# Supplementary Note: Interface Mutations in a Minibinder Against a DUF4304 Domain-Containing Protein

The target was a DUF4304 domain-containing protein from Pseudonocardiaceae.

Target sequence: MKRADVDEVLREFDEVVRRAGFTGNRGNYRLVNGVHVKVLLDKFGWDPQLGWGFLLDVTDSSKKDDWGKVPPESRMQVIPYTLQKALGRNKLSELYADNPVLRSRLRSGWFAFDHADRLRALLATVLEPALTHVRAWSETELTGRV

Starting binder sequence, the first template: GRRAELERYERIAATLLRERYGVDPASVAPVPRGEINIRMLRDDLRALAEDEEDEDLSEAQRRAADRKIAQQVLGVVRRLLAQ

The two are predicted to dock like this:
Amino acid sequence: MKRADVDEVLREFDEVVRRAGFTGNRGNYRLVNGVHVKVLLDKFGWDPQLGWGFLLDVTDSSKKDDWGKVPPESRMQVIPYTLQKALGRNKLSELYADNPVLRSRLRSGWFAFDHADRLRALLATVLEPALTHVRAWSETELTGRV
Amino acid sequence: GRRAELERYERIAATLLRERYGVDPASVAPVPRGEINIRMLRDDLRALAEDEEDEDLSEAQRRAADRKIAQQVLGVVRRLLAQ
């Protein structure tokens, strides 16, 4: 699976991103309030059997300091644990019934995948809840940002 | 700094392979060329060290999966140390 294949699958979800109120593409999404979402994507290694992982790296760019840094309370990541309450434990585990290695990698804090069909199933399950979580987070004052 | 951190990661991964998984760490070659995400490396080591049970995997399945991940981590660390 090549990076271009991942980008093609991500493009299939552009409407989901737009309906959630975000602009952007290819894993770089924005809200008008200055919140940026980046799909951080990489391989677990060179071995295709070990697959890929992504997480959402979220920053509130409206809170940048004079050096362009965003403080920790204005950043968050959407990882498998972040969505556990919204999705229930079994929803994610069902996506990995055939691959115990990828399933175990979820504890590393990355949404794991090894091919396009698993990535599609994963995004179909987690992308909208993840973006909804980000939107809710962005609307919370100080104490709700975690 | 960075090299000392990677040497610590190598020791942890090698110890896990030998003592927990019964794999000779010397059998793990450095990974070939390619981009390597050190962030995922650190996250994998943390998860391996925590050694949490899985609600849906048997202990045998979980340990077999984690053994493969530990081999991967050691191979990546060895690649980075060779640079």

Every structure and every effect on binding reported here was computed with a structure prediction model; nothing was measured.

## 1. R39E, E52Q and D66F

The first design combined R39E in binder helix 2, E52Q in the following loop and D66F in helix 3. It was expected to reduce affinity greatly, and the template was kept. In the template, Arg39 packed against target Leu40 and Trp110, Glu52 lay near target Arg107, and Asp66 hydrogen-bonded to target Ser104. The model did not place the mutant with confidence, so its new contacts cannot be read. Phenylalanine has no side-chain group to replace the hydrogen bond of Asp66, which may have contributed, but the three mutations were not separated.

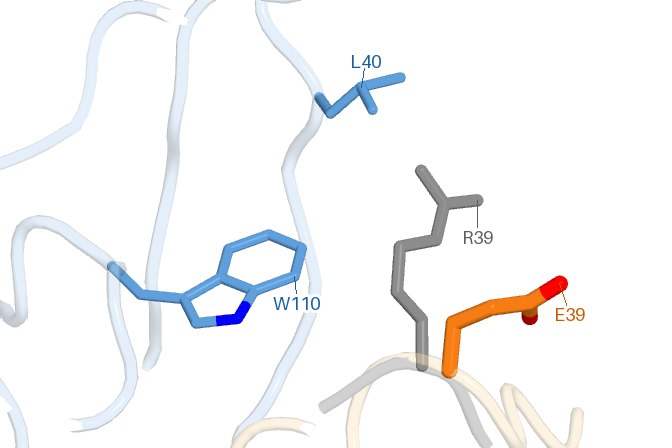
Close-up of R39E laid onto the earlier design's pose, with the old side chain in gray, the new one in orange and target residues Leu40 and Trp110 in blue. The close-ups each come from a single predicted structure, whose polar contacts are dashed; only those that persist from model to model count as bonds in the text.

## 2. E52N and I69V

This design paired E52N in the loop after helix 2 with I69V in helix 3. Predicted affinity was much lower, and neither mutation was carried forward. Ile69 had packed on target Val101 and Arg105, while Glu52 had only a marginal approach to target Arg107. The mutant's placement was again uncertain. Valine is smaller than isoleucine and may have filled the space beside Val101 less well, though the loss cannot be assigned to either mutation.

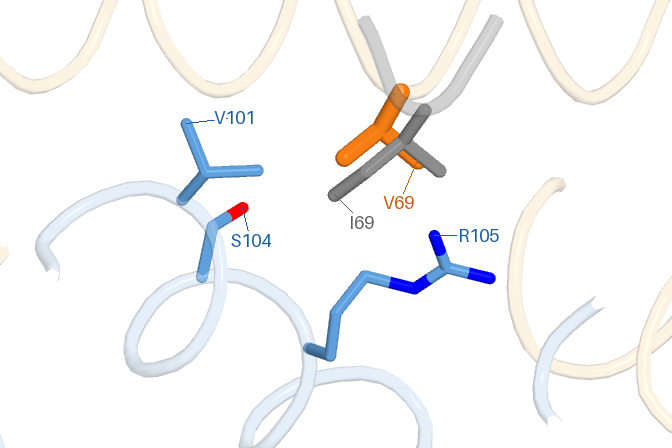
Close-up of I69V with target residues Val101, Ser104 and Arg105.

## 3. R39M and D56W

R39M in helix 2 was combined with D56W in the loop leading to helix 3. Predicted affinity was essentially unchanged, and the template stayed as it was. Met39 still packed on target Trp110 but no longer on Leu40. Asp56 had hydrogen-bonded to target Ser93 and formed a salt bridge with target Arg103; Trp56 instead packed on Ser93 and Ala97. The new aromatic packing may have offset the lost polar contacts.

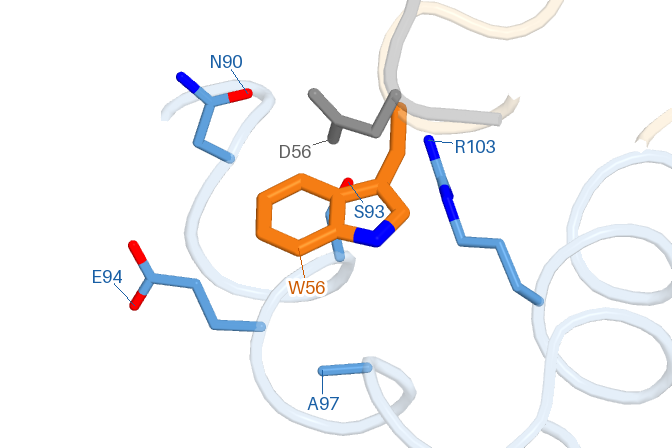
Close-up of D56W with target residues Asn90, Ser93, Glu94, Ala97 and Arg103.

## 4. E55D

E55D, a single mutation in the same loop, shortened an acidic side chain. It was expected to leave affinity about the same, and it was not adopted. Both Glu55 and Asp55 packed on target Arg89 and formed a salt bridge with it, consistent with the retained negative charge. Elsewhere, binder Asp54 lost its salt bridge with target Arg107, with no clear effect on the prediction.

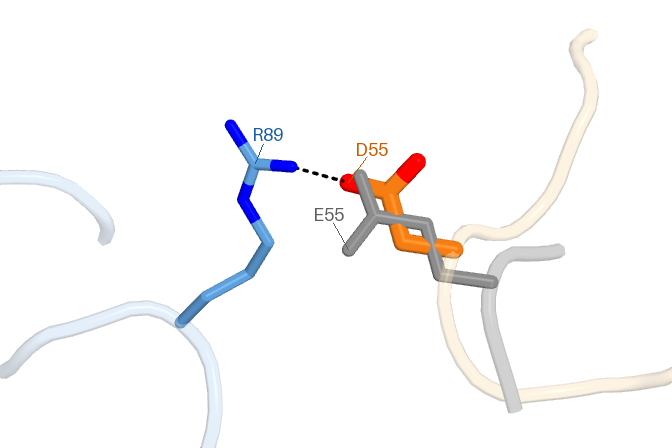
Close-up of E55D with target residue Arg89.

## 5. M40F, L57D and Q72D

Here M40F in helix 2, L57D in the loop and Q72D in helix 3 were introduced together. The design was expected to reduce affinity greatly, so the template remained in place. Met40 had packed on target Asp42, Lys43, Phe44 and Trp110. Leu57 had packed on Pro100 and Arg103, and Gln72 had packed on Leu50 while its side chain hydrogen-bonded to the backbone of Phe44. No reliable arrangement was predicted for the replacements. Placing a charge at position 57, against nonpolar Pro100, may have been unfavorable, but the mutations cannot be ranked.

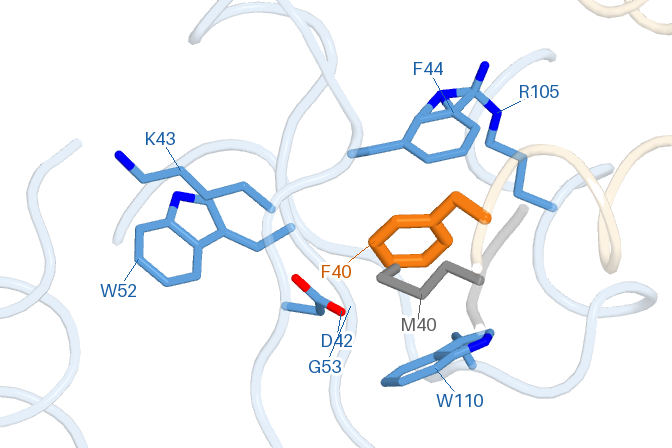
Close-up of M40F with target residues Asp42, Lys43, Phe44, Trp52, Gly53, Arg105 and Trp110.

## 6. E35S

E35S replaced an acidic residue with a small polar one in the loop before helix 2. It was expected to enhance affinity, and the mutation was carried into the template. Glu35 had made no steady contact with the target. Ser35 made only marginal approaches to target Asp42, Gly45 and Trp46, so new contacts explain little. Removing a negative charge near Asp42 may have relieved some repulsion.

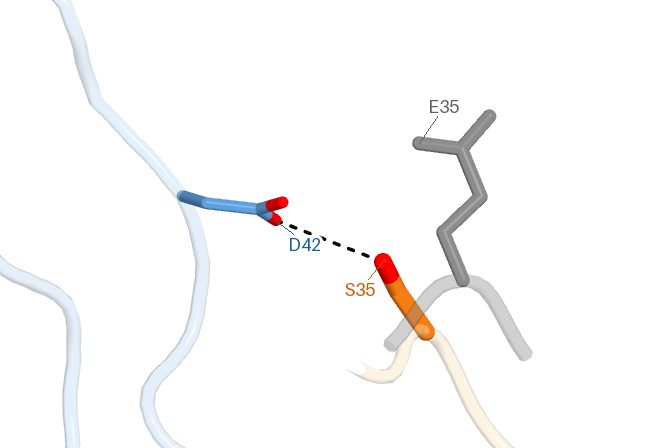
Close-up of E35S with target residue Asp42.

## 7. V31I, M40W and E55Y

V31I and E55Y, both in loops, were joined by M40W in helix 2. Predicted affinity fell sharply, and the template was unchanged. Ile31 kept the packing of Val31 on target Trp46. Trp40 still packed on target Asp42, Phe44 and Gly53 but lost Lys43 and Trp110. Tyr55 exchanged the salt bridge with target Arg89 for packing on Arg89 and Asn90 and a hydrogen bond to Asn90. The lost charge pairing and the bulkier residue at position 40 are both plausible causes; the design does not distinguish them.

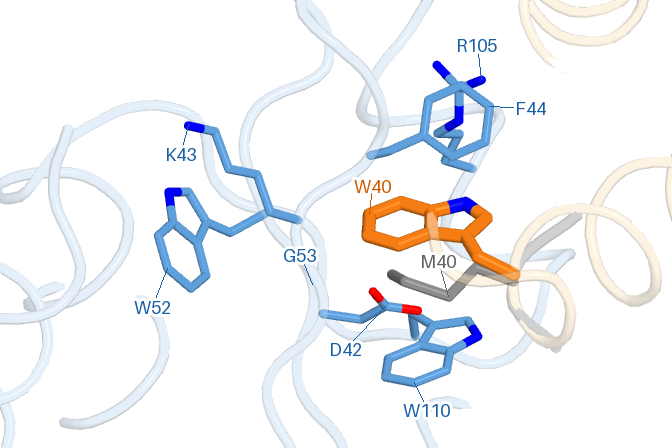
Close-up of M40W with target residues Asp42, Lys43, Phe44, Trp52, Gly53, Arg105 and Trp110.

## 8. D44E and V76A

D44E in helix 2 was tested with V76A in helix 3. The pair was expected to enhance affinity, and both mutations entered the template. Glu44 kept the salt bridge of Asp44 with target Arg105 and also packed on target Phe44, perhaps because its side chain is longer. Ala76 packed on target Trp46, which Val76 had scarcely reached. Met40 lost its contact with Gly53. The separate contributions are unknown.

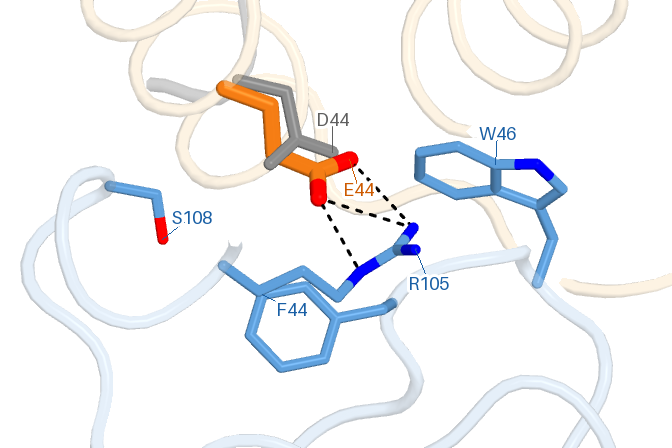
Close-up of D44E with target residues Phe44, Trp46, Arg105 and Ser108.

## 9. A49V, Q61E and K68T

This design carried A49V in helix 2 with Q61E and K68T in helix 3. Predicted affinity was higher, and all three mutations were carried forward. Positions 49 and 61 had no steady target contact before or after. Thr68 packed on target Val101, where Lys68 had made only slight contact; a shorter, uncharged side chain may suit this nonpolar neighbor better. Binder Ser35 also gained a hydrogen bond to target Lys43. The gain belongs to the set, not to any one member.

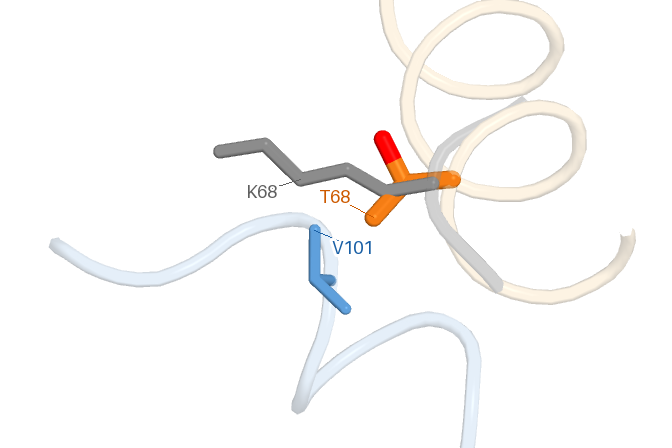
Close-up of K68T with target residue Val101.

## 10. S58D

S58D placed an acidic residue in the loop just before helix 3. The mutation was expected to reduce affinity and was not kept. Neither Ser58 nor Asp58 contacted the target steadily. Around them, Glu44 packed on target Arg105, Glu61 packed on target Pro100, and the backbone of Asp56 hydrogen-bonded to target Arg103. Against these gains, Ser35 lost its hydrogen bond to Lys43 and Asn37 its packing on Asp42. This mixed picture does not clearly explain the decline.

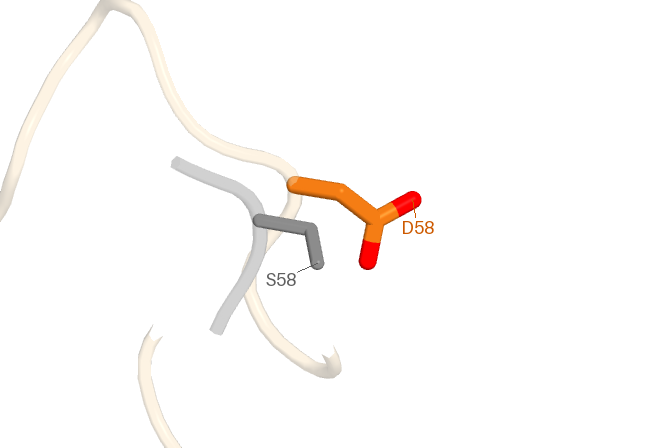
Close-up of S58D, with no target residue close enough to be drawn.

## 11. E52R, D54M and I69L

Two loop mutations, E52R and D54M, were combined with I69L in helix 3. Predicted affinity was much lower, and the template was retained. Arg52 packed on target Tyr81, and its backbone hydrogen-bonded to target Arg107. Met54 packed on Arg103, Ser104 and Arg107 but gave up the salt bridges that Asp54 had formed with both arginines. Leu69 kept Val101 and Arg105 but lost Ser104. Further away, Pro32 lost its packing on Trp46 and Ser35 its hydrogen bond to Lys43, while Gln72 hydrogen-bonded to Asp47 instead of Arg105. Loss of negative charge beside the target's arginines is a likely factor, though not an isolated one.

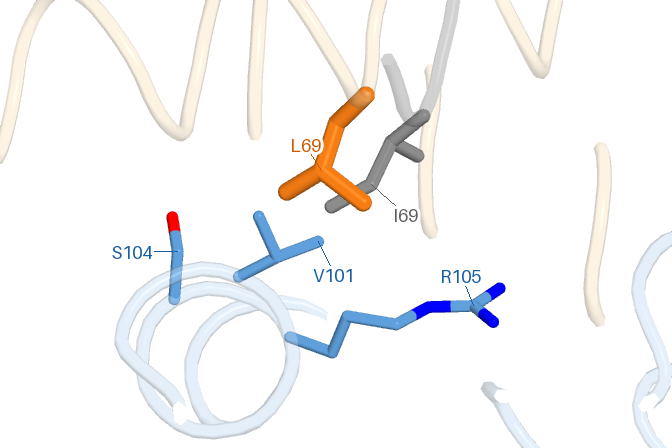
Close-up of I69L with target residues Val101, Ser104 and Arg105.

## 12. T15R and V77A

T15R in helix 1 and V77A in helix 3 were introduced together. They were expected to reduce affinity, and the template did not change. Neither position had a steady contact with the target before or after mutation, so the contacts offer no explanation.

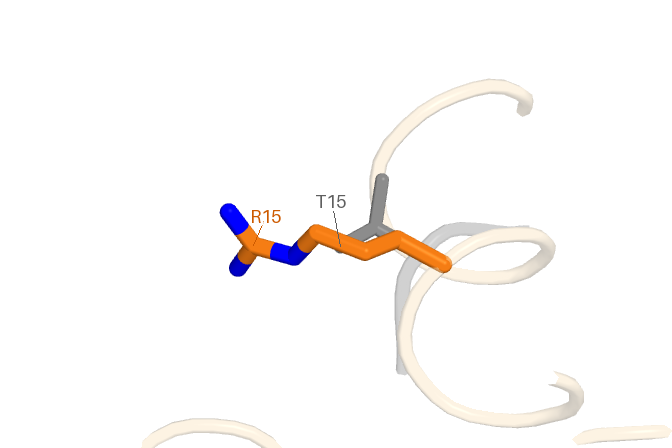
Close-up of T15R, with no target residue close enough to be drawn.

## 13. V31A, P32A and M40Q

V31A and P32A, neighbors in the loop before helix 2, accompanied M40Q within that helix. The design was expected to reduce affinity greatly and was set aside. Val31 and Pro32 had both packed on target Trp46, and Met40 on target Asp42, Lys43, Phe44 and Trp110. The mutant could not be placed confidently. Smaller side chains facing Trp46 and a more polar one at position 40 probably weakened nonpolar packing, but their shares are unresolved.

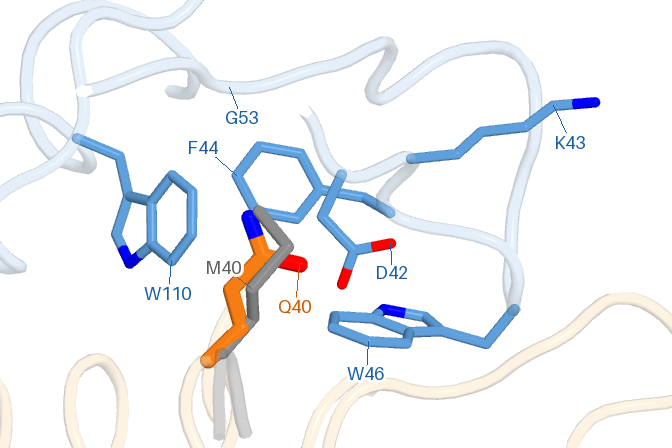
Close-up of M40Q with target residues Asp42, Lys43, Phe44, Trp46, Gly53 and Trp110.

## 14. D51S and E55D

D51S was combined with E55D, both in the loop between helices 2 and 3. Predicted affinity was lower, and the template was kept. Residue 51 remained only marginally close to target Arg107. Asp55 merely approached target Arg89, without the packing and salt bridge of Glu55. E55D alone had kept that salt bridge in an earlier template with little predicted effect, so the decline here cannot be pinned on it. Reduced negative charge near the target's arginines may have played a part.

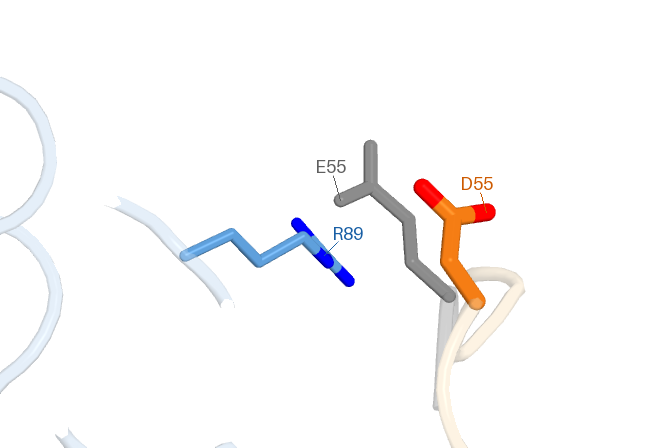
Close-up of E55D with target residue Arg89.

## 15. R39L, D43E and Q72L

R39L and D43E in helix 2 were tested with Q72L in helix 3. Predicted affinity dropped substantially, and none of the three was adopted. Arg39 had hydrogen-bonded to target Gln77 and packed on Trp110; Asp43 had packed on Ser108 and hydrogen-bonded to Trp110; Gln72 had packed on Trp46 and Leu50 and hydrogen-bonded to Arg105. The mutant's pose was unreliable. Leucine cannot replace the side-chain hydrogen bonds lost at positions 39 and 72, a possible but unisolated reason.

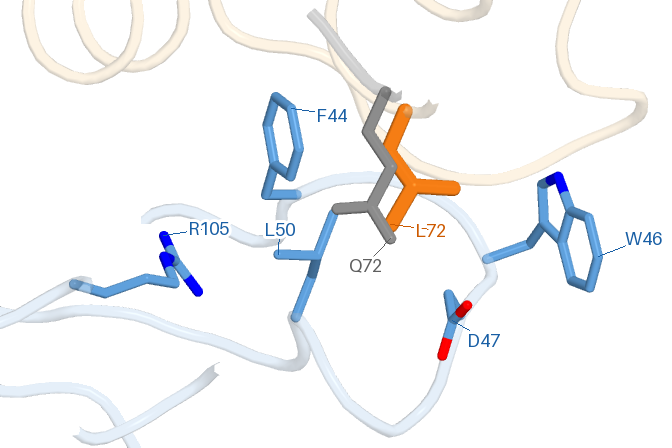
Close-up of Q72L with target residues Phe44, Trp46, Asp47, Leu50 and Arg105.

## 16. E44L and E55K

E44L in helix 2 was paired with E55K in the loop. This design was expected to reduce affinity greatly, leaving the template in place. Leu44 packed on target Phe44, Arg105 and Ser108 but could not keep the salt bridge with Arg105. Lys55 had no steady contact, whereas Glu55 had paired with target Arg89; repulsion between like charges is a probable reason. Ser35 and Met40 also lost contacts with Lys43, and Ile69 lost its packing on Arg105.

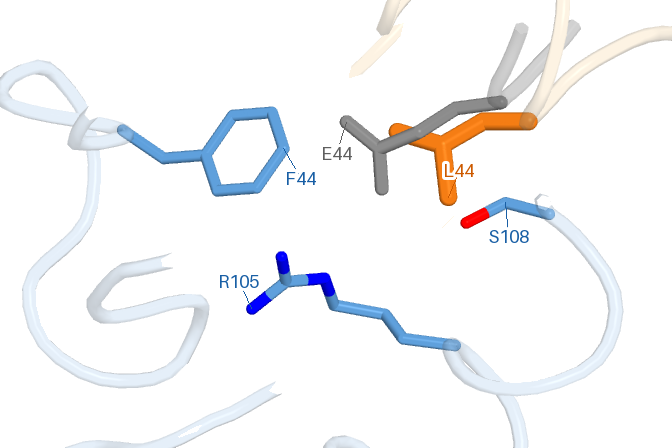
Close-up of E44L with target residues Phe44, Arg105 and Ser108.

## 17. P32M

P32M was a single mutation in the loop before helix 2. Predicted affinity was far lower, and proline was retained. Pro32 had packed on target Trp46, whereas Met32 made no steady target contact. The hydrogen bond from Ser35 to Lys43 was lost as well. Methionine's greater flexibility may have made the packing harder to hold.

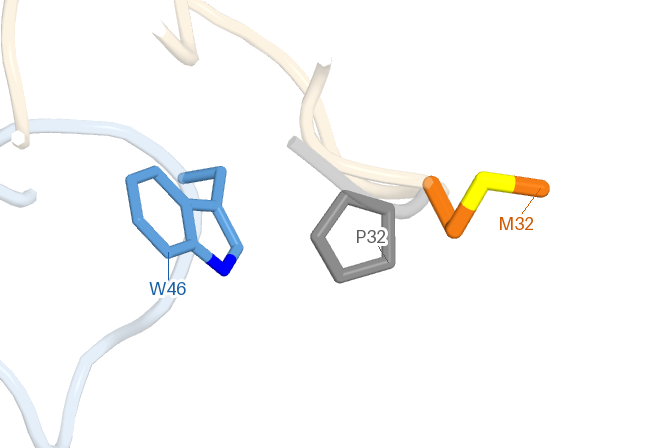
Close-up of P32M with target residue Trp46.

## 18. I36L, E44P and D66T

I36L in the loop, E44P in helix 2 and D66T in helix 3 made up this design. It was expected to reduce affinity greatly, and the template was left as it stood. Ile36 had only skirted target Gly45 and Trp46, Glu44 had packed on Phe44 and bridged to Arg105, and Asp66 had hydrogen-bonded to Ser104. The mutant's contacts could not be established. Proline tends to disrupt helices and lacks the charge of Glu44, so E44P is a plausible contributor, though not a proven one.

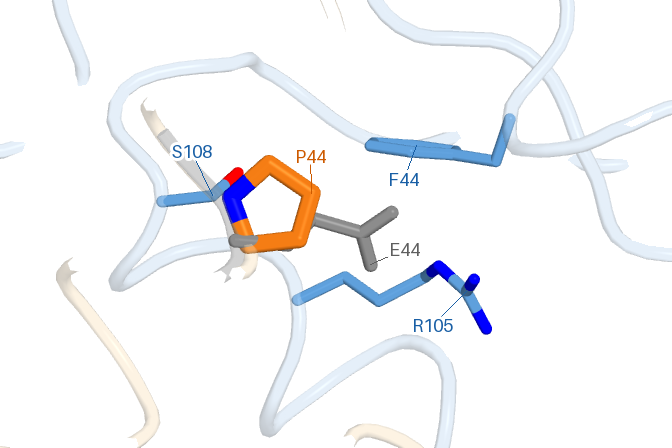
Close-up of E44P laid onto the earlier design's pose, with target residues Phe44, Arg105 and Ser108.

## Final design and what the target favors

The best design was the template carrying E35S, D44E, A49V, Q61E, K68T and V76A. Its predicted affinity was far higher than that of the starting binder.

Final binder sequence: GRRAELERYERIAATLLRERYGVDPASVAPVPRGSINIRMLRDELRALVEDEEDEDLSEAERRAADRTIAQQVLGAVRRLLAQ

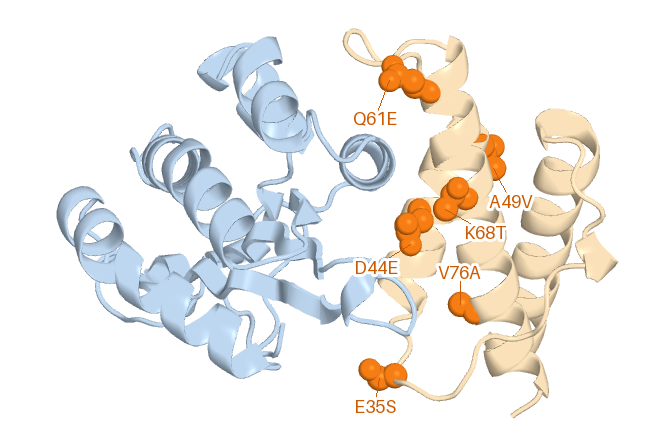
The whole final complex, with the target in pale blue, the binder in pale orange and the side chains that differ from the start as orange spheres.

The predictions favor a binder that presents acidic side chains to the target's arginines and compact nonpolar ones to its aromatic surface. Glutamate at 44 faces Arg105 and Phe44; leucine or proline there appeared only in much weaker designs. At 55, an acid suits Arg89: aspartate alone was tolerated, while tyrosine and lysine accompanied large losses. Asp54 pairs with Arg103 and Arg107, and its one replacement, methionine, also came in a much weaker design.

The clearest single requirement is Pro32 against Trp46, since P32M alone caused a large predicted loss. Met40 packs beside Phe44 and Trp110; phenylalanine, tryptophan and glutamine all coincided with large losses, but always alongside other mutations. The same caution applies to Ile69 near Val101 and to the hydrogen-bonding residues Asp66 and Gln72.

Some positions are more permissive. R39M with D56W was predicted to be neutral, so neither original side chain appears indispensable, although glutamate and leucine at 39 occurred in poor combinations. Serine at 35 is favored over glutamate, and threonine at 68 belonged to a favorable set. Mutations that remove negative charge near the arginines, or add positive charge there, are best avoided. So is S58D, which shows that extra acid is not helpful everywhere. Whether any of these designs binds remains unknown.